Biochemist: The target is a bacterial Activator of Hsp90 ATPase homologue 1/2-like C-terminal domain-containing protein. Its site mixes aromatic and aliphatic side chains with acidic loops. How can a nanobody cover the greasy parts without stranding those charges?

The target sequence: MKESDRIKVSVMVEAPLDFVWTCWVTPKHITQWNHASPDWHTPGATNDLKEDGRFSYRMEAKDGSVGFDFEGTYTEIKEKERIAFTLDDGRGVRVLFIPKEDGVLVEETFDPEEENSKELQRSGWQAILNSFKTYVESKNK

The starting nanobody, numbered sequentially rather than by an antibody scheme: QVQLVETGGGLVQPGGSLRLSCTASGFNSPIFYATWYRQAPGKQRELVAVIDFIRNKINYTDSVRGRFTISRDNTKNMVYLQMNSLKPEDTAVYYCNVDGTDSWGQGTQVTVSS

Here is the predicted structure of the unmutated complex.
Amino acid sequence: MKESDRIKVSVMVEAPLDFVWTCWVTPKHITQWNHASPDWHTPGATNDLKEDGRFSYRMEAKDGSVGFDFEGTYTEIKEKERIAFTLDDGRGVRVLFIPKEDGVLVEETFDPEEENSKELQRSGWQAILNSFKTYVESKNK
Amino acid sequence: QVQLVETGGGLVQPGGSLRLSCTASGFNSPIFYATWYRQAPGKQRELVAVIDFIRNKINYTDSVRGRFTISRDNTKNMVYLQMNSLKPEDTAVYYCNVDGTDSWGQGTQVTVSS
Repeated sequence: MKESDRIKVSVMVEAPLDFVWTCWVTPKHITQWNHASPDWHTPGATNDLKEDGRFSYRMEAKDGSVGFDFEGTYTEIKEKERIAFTLDDGRGVRVLFIPKEDGVLVEETFDPEEENSKELQRSGWQAILNSFKTYVESKNK
Repeated sequence: QVQLVETGGGLVQPGGSLRLSCTASGFNSPIFYATWYRQAPGKQRELVAVIDFIRNKINYTDSVRGRFTISRDNTKNMVYLQMNSLKPEDTAVYYCNVDGTDSWGQGTQVTVSS
């Protein structure tokens, strides 16, 4: 996939880098922020954070018994700097953690899928990233 | 503020097919999740099918897997449920829901009877 065809989303998180990283990679935190709507939730997550390690986040509607597993395999881990992984459908994702004076710029760049418009995909990935920002900042007090 | 309208129900014989439609309005943002539920007389509402538009994931409850297909038309803000090989136990009022909103439509009755 050419870089120009990839979708980029970002958020500025006003928290120390160590805490931003911890919230991104730790299952107990992931289950709290990994949703685009407050009426959906992630009841469980696993994360083997190493090259060729796998992650799996269970996602469900609240009060529902049917949901999805969001899964992938890590291709690069640079602690507190960069994560790359391949989703089970073959799409590549890169996450950067860029220190700034008053926080961390978290930037996701991902391969689009062909079923949905690029704008729908961007808005959905951005909504989850915004949930991450809200969560981290609420806990960094 | 969110309005949901289900259509397409009816009376069919076992083995028949129906296509349900869900029209959603009153949204200020894209719809990220959609679900179909059903409720038979005297039973709790149960989830039938779900689609996550962010992760492009679809899933079904076991009793309908392989027979029902959830889909959508992004240009019309519509969600569909194609129901094939219908059985008497599929008899219920069918409801759609989007993004987990507390708003519900009237539902559409599906009756499968020989």

Structural biologist: CDR1 meets a helix and a loop, while CDR2 reaches across the strands. All structures and binding effects here are computed predictions, not experimental findings.

Biochemist: What does D52L/I54H/G100A do to the starting baseline?

Structural biologist: The predicted effect is strongly negative. Binder Asp52 and Ile54, in CDR2, originally touch target Phe68 and Gly124/Ile128 respectively, while CDR3's Gly100 grazes target Asp39 and Trp40. The variant has no reliable pose, so its contacts are unknown.

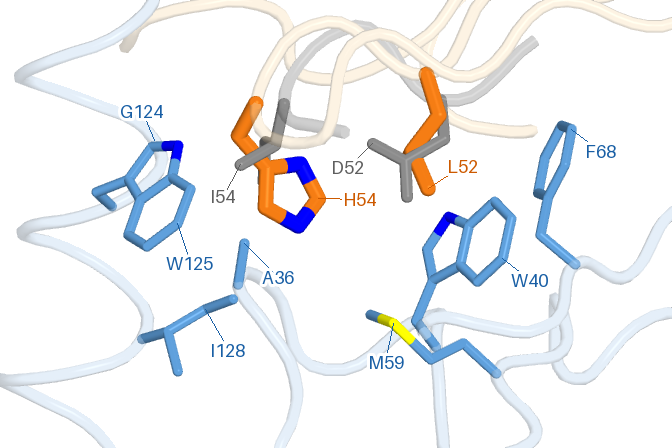
I54H and D52L near target Phe68, Gly124 and Ile128, with old side chains gray, new ones orange and target residues blue. Each close-up shows one of several predicted models, with close polar atoms joined by dashes; the text goes by what most predictions agree on, which may be fewer bonds.

Biochemist: And F53N/I54W?

Structural biologist: Strongly negative in the prediction, with no dependable placement. Binder Phe53 normally hydrogen-bonds through its backbone to target Asn116. Asparagine could too, so perhaps the ring matters, or tryptophan crowds the target helix at Gly124.

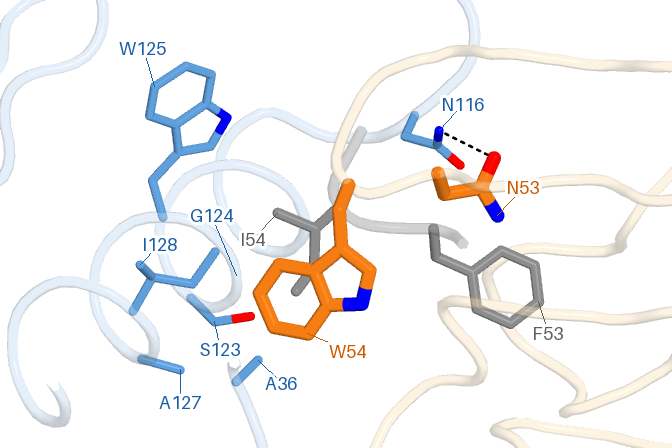
I54W and F53N near target Asn116, Gly124 and Ile128.

Biochemist: What about Y33I/D99L/T101D?

Structural biologist: A large negative effect is predicted, and docking becomes uncertain. In the baseline, CDR1's Tyr33 lies against target Ala36, Ser37 and Trp40, and binder Asp99's backbone bonds to Ser37. T101D might also put like charges together near target Asp39.

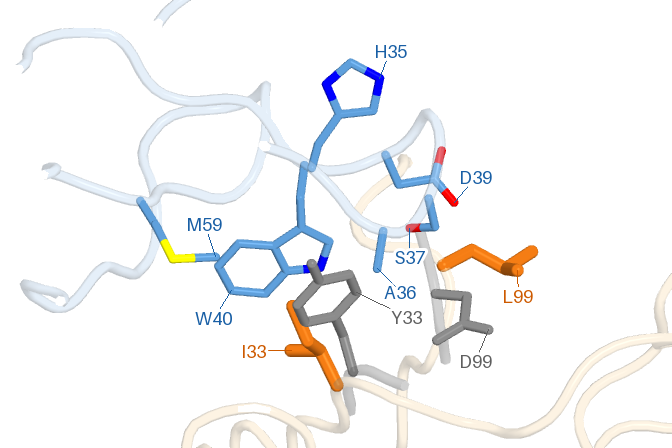
Y33I and D99L near target Ala36, Ser37 and Trp40.

Biochemist: How does D52N/F53L/I54V fare?

Structural biologist: Its predicted effect is strongly negative. These modest CDR2 changes face target Phe68, Asn116 and the helix, but without a credible pose I cannot separate them.

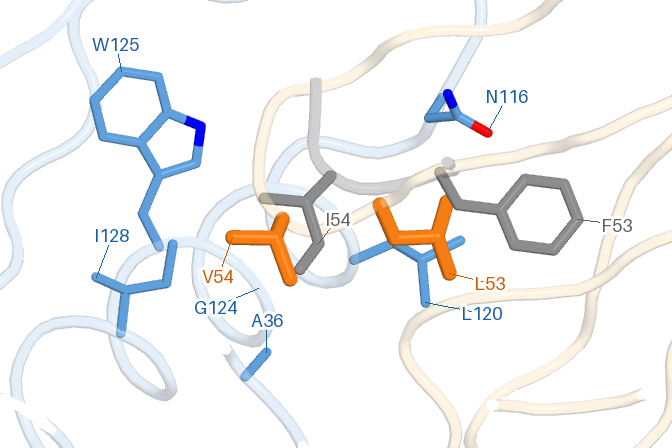
I54V and F53L near target Asn116, Leu120 and Gly124.

Biochemist: Take I31L/Y33Q/N59F.

Structural biologist: The prediction is sharply negative, with no settled arrangement. Binder Ile31 only brushes target Leu120, but Tyr33 and Asn59 hydrogen-bond to the target backbone at Ala36 and Gly67. Phenylalanine at 59 has no polar side-chain group to offer there.

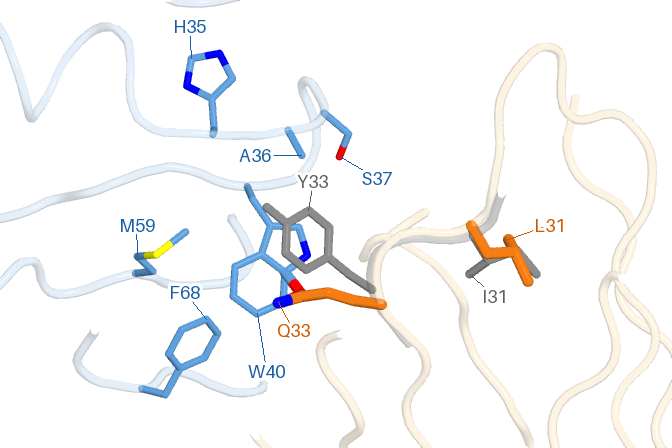
Y33Q and I31L, with target Ala36, Ser37 and Trp40.

Biochemist: And F32R/Y33F, both in CDR1?

Structural biologist: Again the predicted effect is very negative, and the pose unresolved. Binder Phe32 rests on target Ala36, Ser123, Gly124 and Ala127. These small residues offer a ring a shallow bed, but would give arginine no countercharge. Position 33 also loses its hydroxyl.

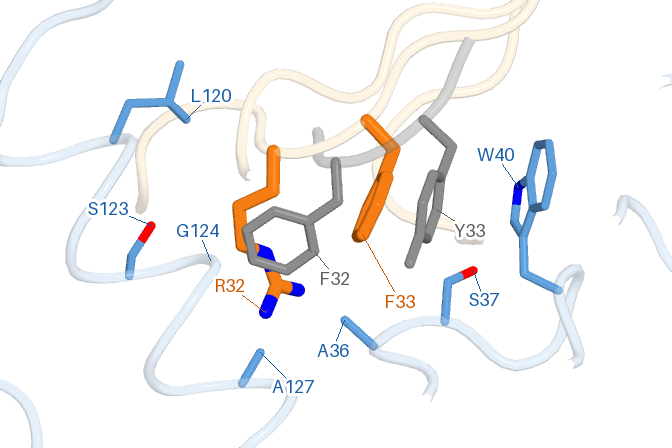
F32R and Y33F near target Ala36, Trp40 and Gly124.

Biochemist: What happens with R55F/K57R?

Structural biologist: The predicted effect is positive, and this becomes the baseline. Binder Phe55 gives up arginine's hydrogen bond to target Asn34, keeps Met59 and Phe70, and reaches Trp125 and Ile128. That hydrophobic cluster plausibly suits a ring better than a charge. Binder Arg57 retains target Phe68 and adds a hydrogen bond to Asp69's backbone. Either substitution could be responsible. Elsewhere, binder Phe32 gains target Leu120, while binder Tyr33 loses Ala36 and Ser37.

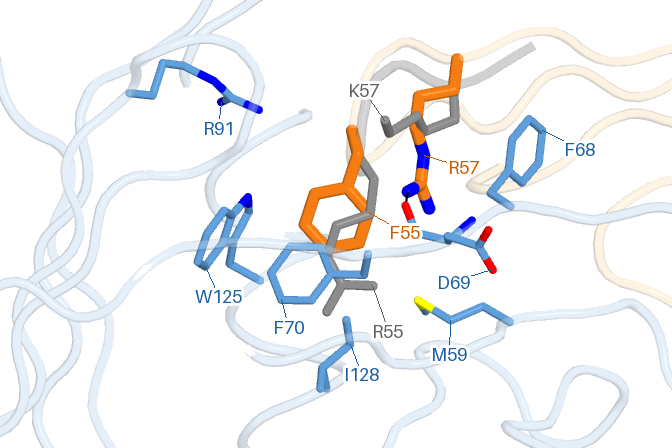
R55F and K57R among target Met59, Phe68, Asp69, Phe70, Trp125 and Ile128.

Biochemist: From there, F32T/D52V?

Structural biologist: It has a large negative predicted effect and no trustworthy pose. Threonine probably covers less of the target helix than binder Phe32 does, while valine removes a polar group beside target Phe68.

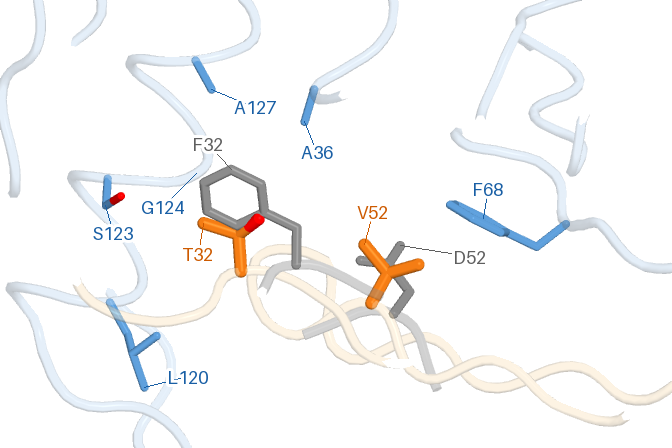
F32T and D52V near target Phe68, Leu120 and Gly124.

Biochemist: What of F32W/I54T/R57Y?

Structural biologist: The effect is predicted to be strongly negative, with placement unclear. Binder position 32 stays aromatic but grows, 54 turns polar beside target Gly124, and 57 loses the arginine that bonds to target Asp69's backbone. Any could contribute.

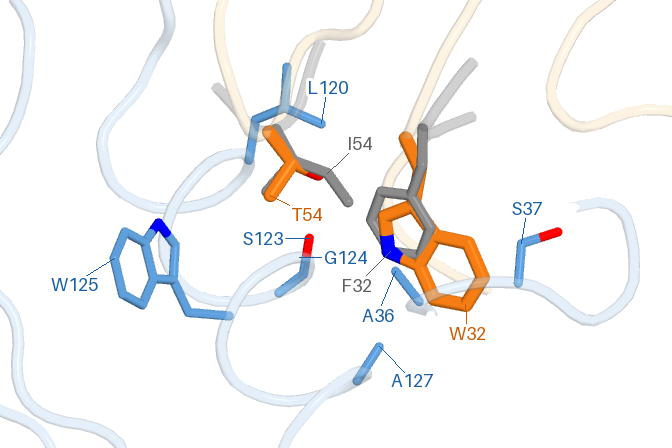
F32W and I54T near target Ser123, Gly124 and Ala127.

Biochemist: And F32I/I54M/N59D?

Structural biologist: Heavily negative, by prediction, and no convincing complex emerges. Isoleucine and methionine keep the binder greasy against the target helix but change its shape. Aspartate at 59 cannot donate a side-chain hydrogen bond, which may matter at target Gly67.

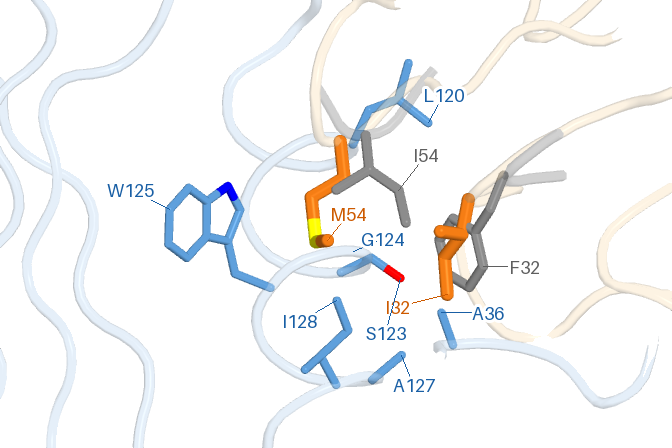
F32I and I54M near target Leu120, Gly124 and Ile128.

Biochemist: How about Y33S/R57K/G100N?

Structural biologist: The predicted effect is strongly negative. Binder Ser33 adds a hydrogen bond to target Trp40, and binder Asn100 touches target Asp39 and bonds to Asp63. However, binder Lys57 lacks the bond to target Asp69, binder Phe53 loses its bond to Asn116, and binder Val50 and Asn59 leave Phe68. Those losses may outweigh the gains.

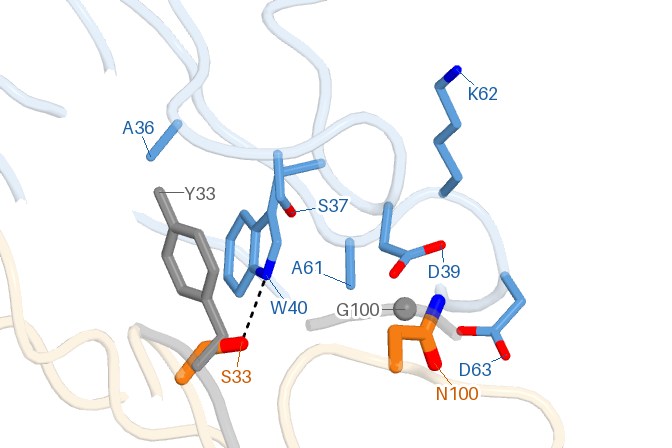
Y33S and G100N near target Asp39, Trp40 and Asp63.

Biochemist: What does T35K/D52E do?

Structural biologist: Its predicted effect is very negative. Binder position 35, formerly just skimming target Trp40, forms a salt bridge with Asp63, and binder Glu52 trades target Phe68 for Trp40. The pose shifts, separating binder Phe32, Leu47 and Val50 from target Leu120, Val66 and Trp40 respectively. The salt bridge apparently cannot compensate.

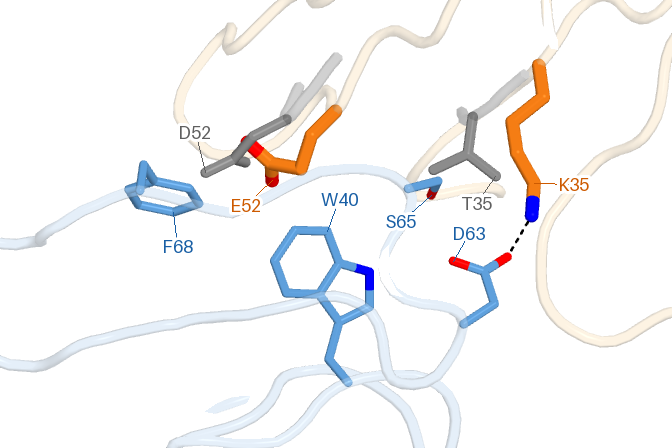
D52E and T35K near target Trp40, Asp63 and Phe68.

Biochemist: And Y33W/V50F/T101V?

Structural biologist: The predicted effect is negative, though less severe. Binder Trp33 extends beyond target Trp40 to Ala61 and Val66, binder Phe50 adds Val66, and Val101 makes no steady contact. Meanwhile binder Phe32 loses target Ala36, and binder Asn59 loses Val66 and Phe68. The larger rings may displace their neighbours.

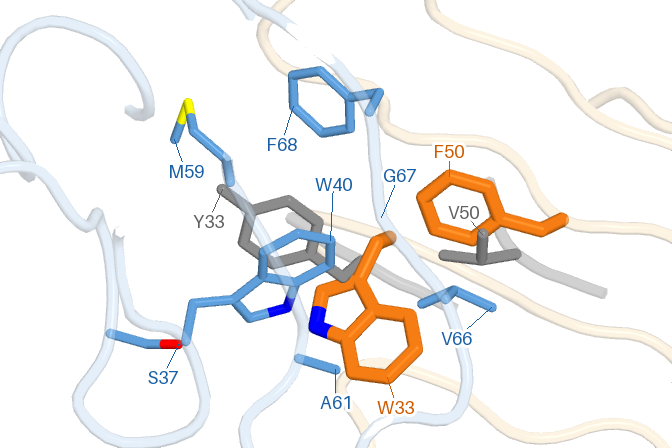
Y33W and V50F near target Trp40, Ala61, Val66 and Phe68.

Biochemist: What about Y33S/D52N/I54V?

Structural biologist: This has a positive predicted effect and becomes the baseline. Where tyrosine simply touched target Trp40, binder Ser33 hydrogen-bonds to it and to Asp39. Neutral Asn52 contacts target Trp40 as well as Phe68, and Val54 keeps Gly124. The binder's Gly100 backbone also bonds to target Asp39, though binder Val50 and Asn59 lose Phe68. A small polar residue may let the acidic loop settle closer. Yet each substitution appeared earlier in a poorer variant, so context seems to matter.

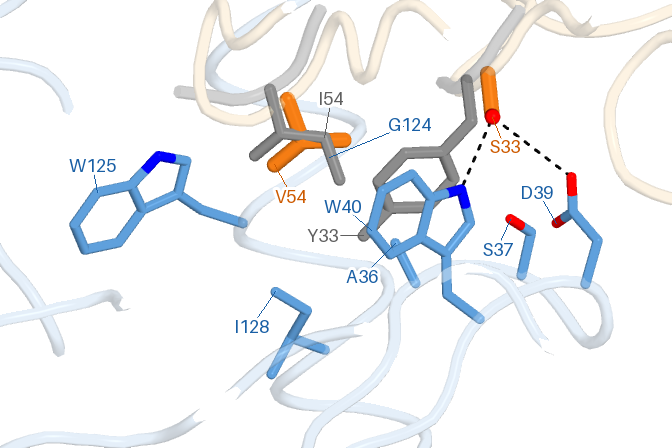
Y33S and I54V near target Asp39, Trp40 and Gly124.

Biochemist: And F53R/G100N on that baseline?

Structural biologist: The prediction turns strongly negative, leaving no reliable pose. Arginine replaces the binder ring lying against target Leu120, and asparagine may restrict the flexible backbone through which binder Gly100 reaches target Asp39.

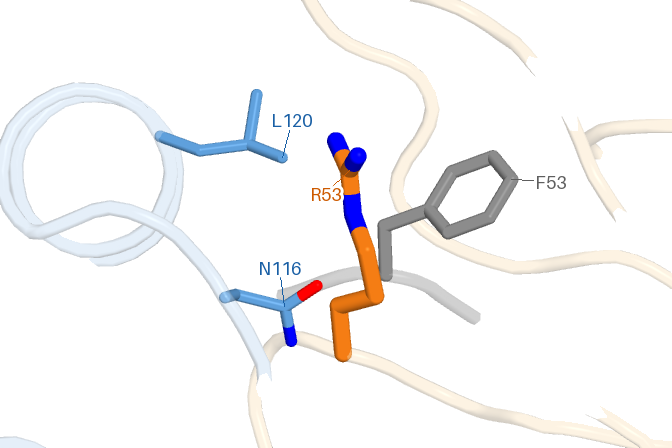
F53R near target Asn116 and Leu120.

Biochemist: Which design comes out best?

Structural biologist: The one carrying Y33S/D52N/I54V/R55F/K57R. It is predicted to be far better than the start, with moderate confidence in the interface.

Its sequence: QVQLVETGGGLVQPGGSLRLSCTASGFNSPIFSATWYRQAPGKQRELVAVINFVFNRINYTDSVRGRFTISRDNTKNMVYLQMNSLKPEDTAVYYCNVDGTDSWGQGTQVTVSS

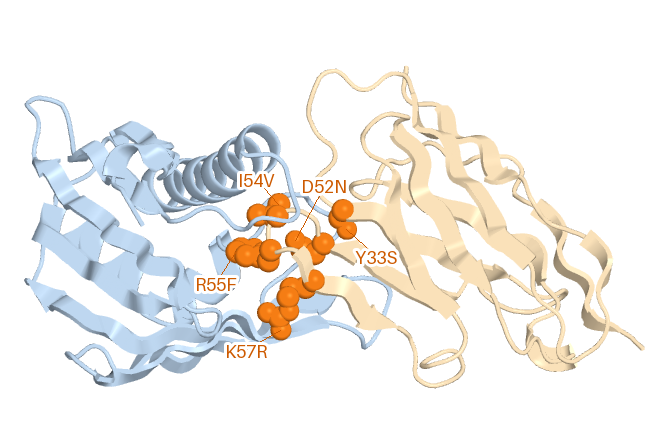
The final complex, with the target pale blue, the binder pale orange and side chains that differ from the start as orange spheres.

Biochemist: So what does this target want?

Structural biologist: The predictions favor phenylalanine at binder position 55 against target Met59, Phe68, Phe70 and Ile128, and at 32 and 53 along the helix, with a compact aliphatic residue at 54. Around target Asp39 and Trp40, they favor small or neutral polar residues: binder Ser33, Asn52 and Gly100. Binder Arg57 and Asn59 supply hydrogen bonds to the target's strand backbone. Binder Asp99 still sits near the like charge of target Asp39.

They disfavor variants that replace binder Phe32, Phe53, Asn59 or Gly100, add bulk at 33 and 50 together, or gain a salt bridge while shifting the pose. Since substitutions always came in groups, these preferences are inferences from combinations.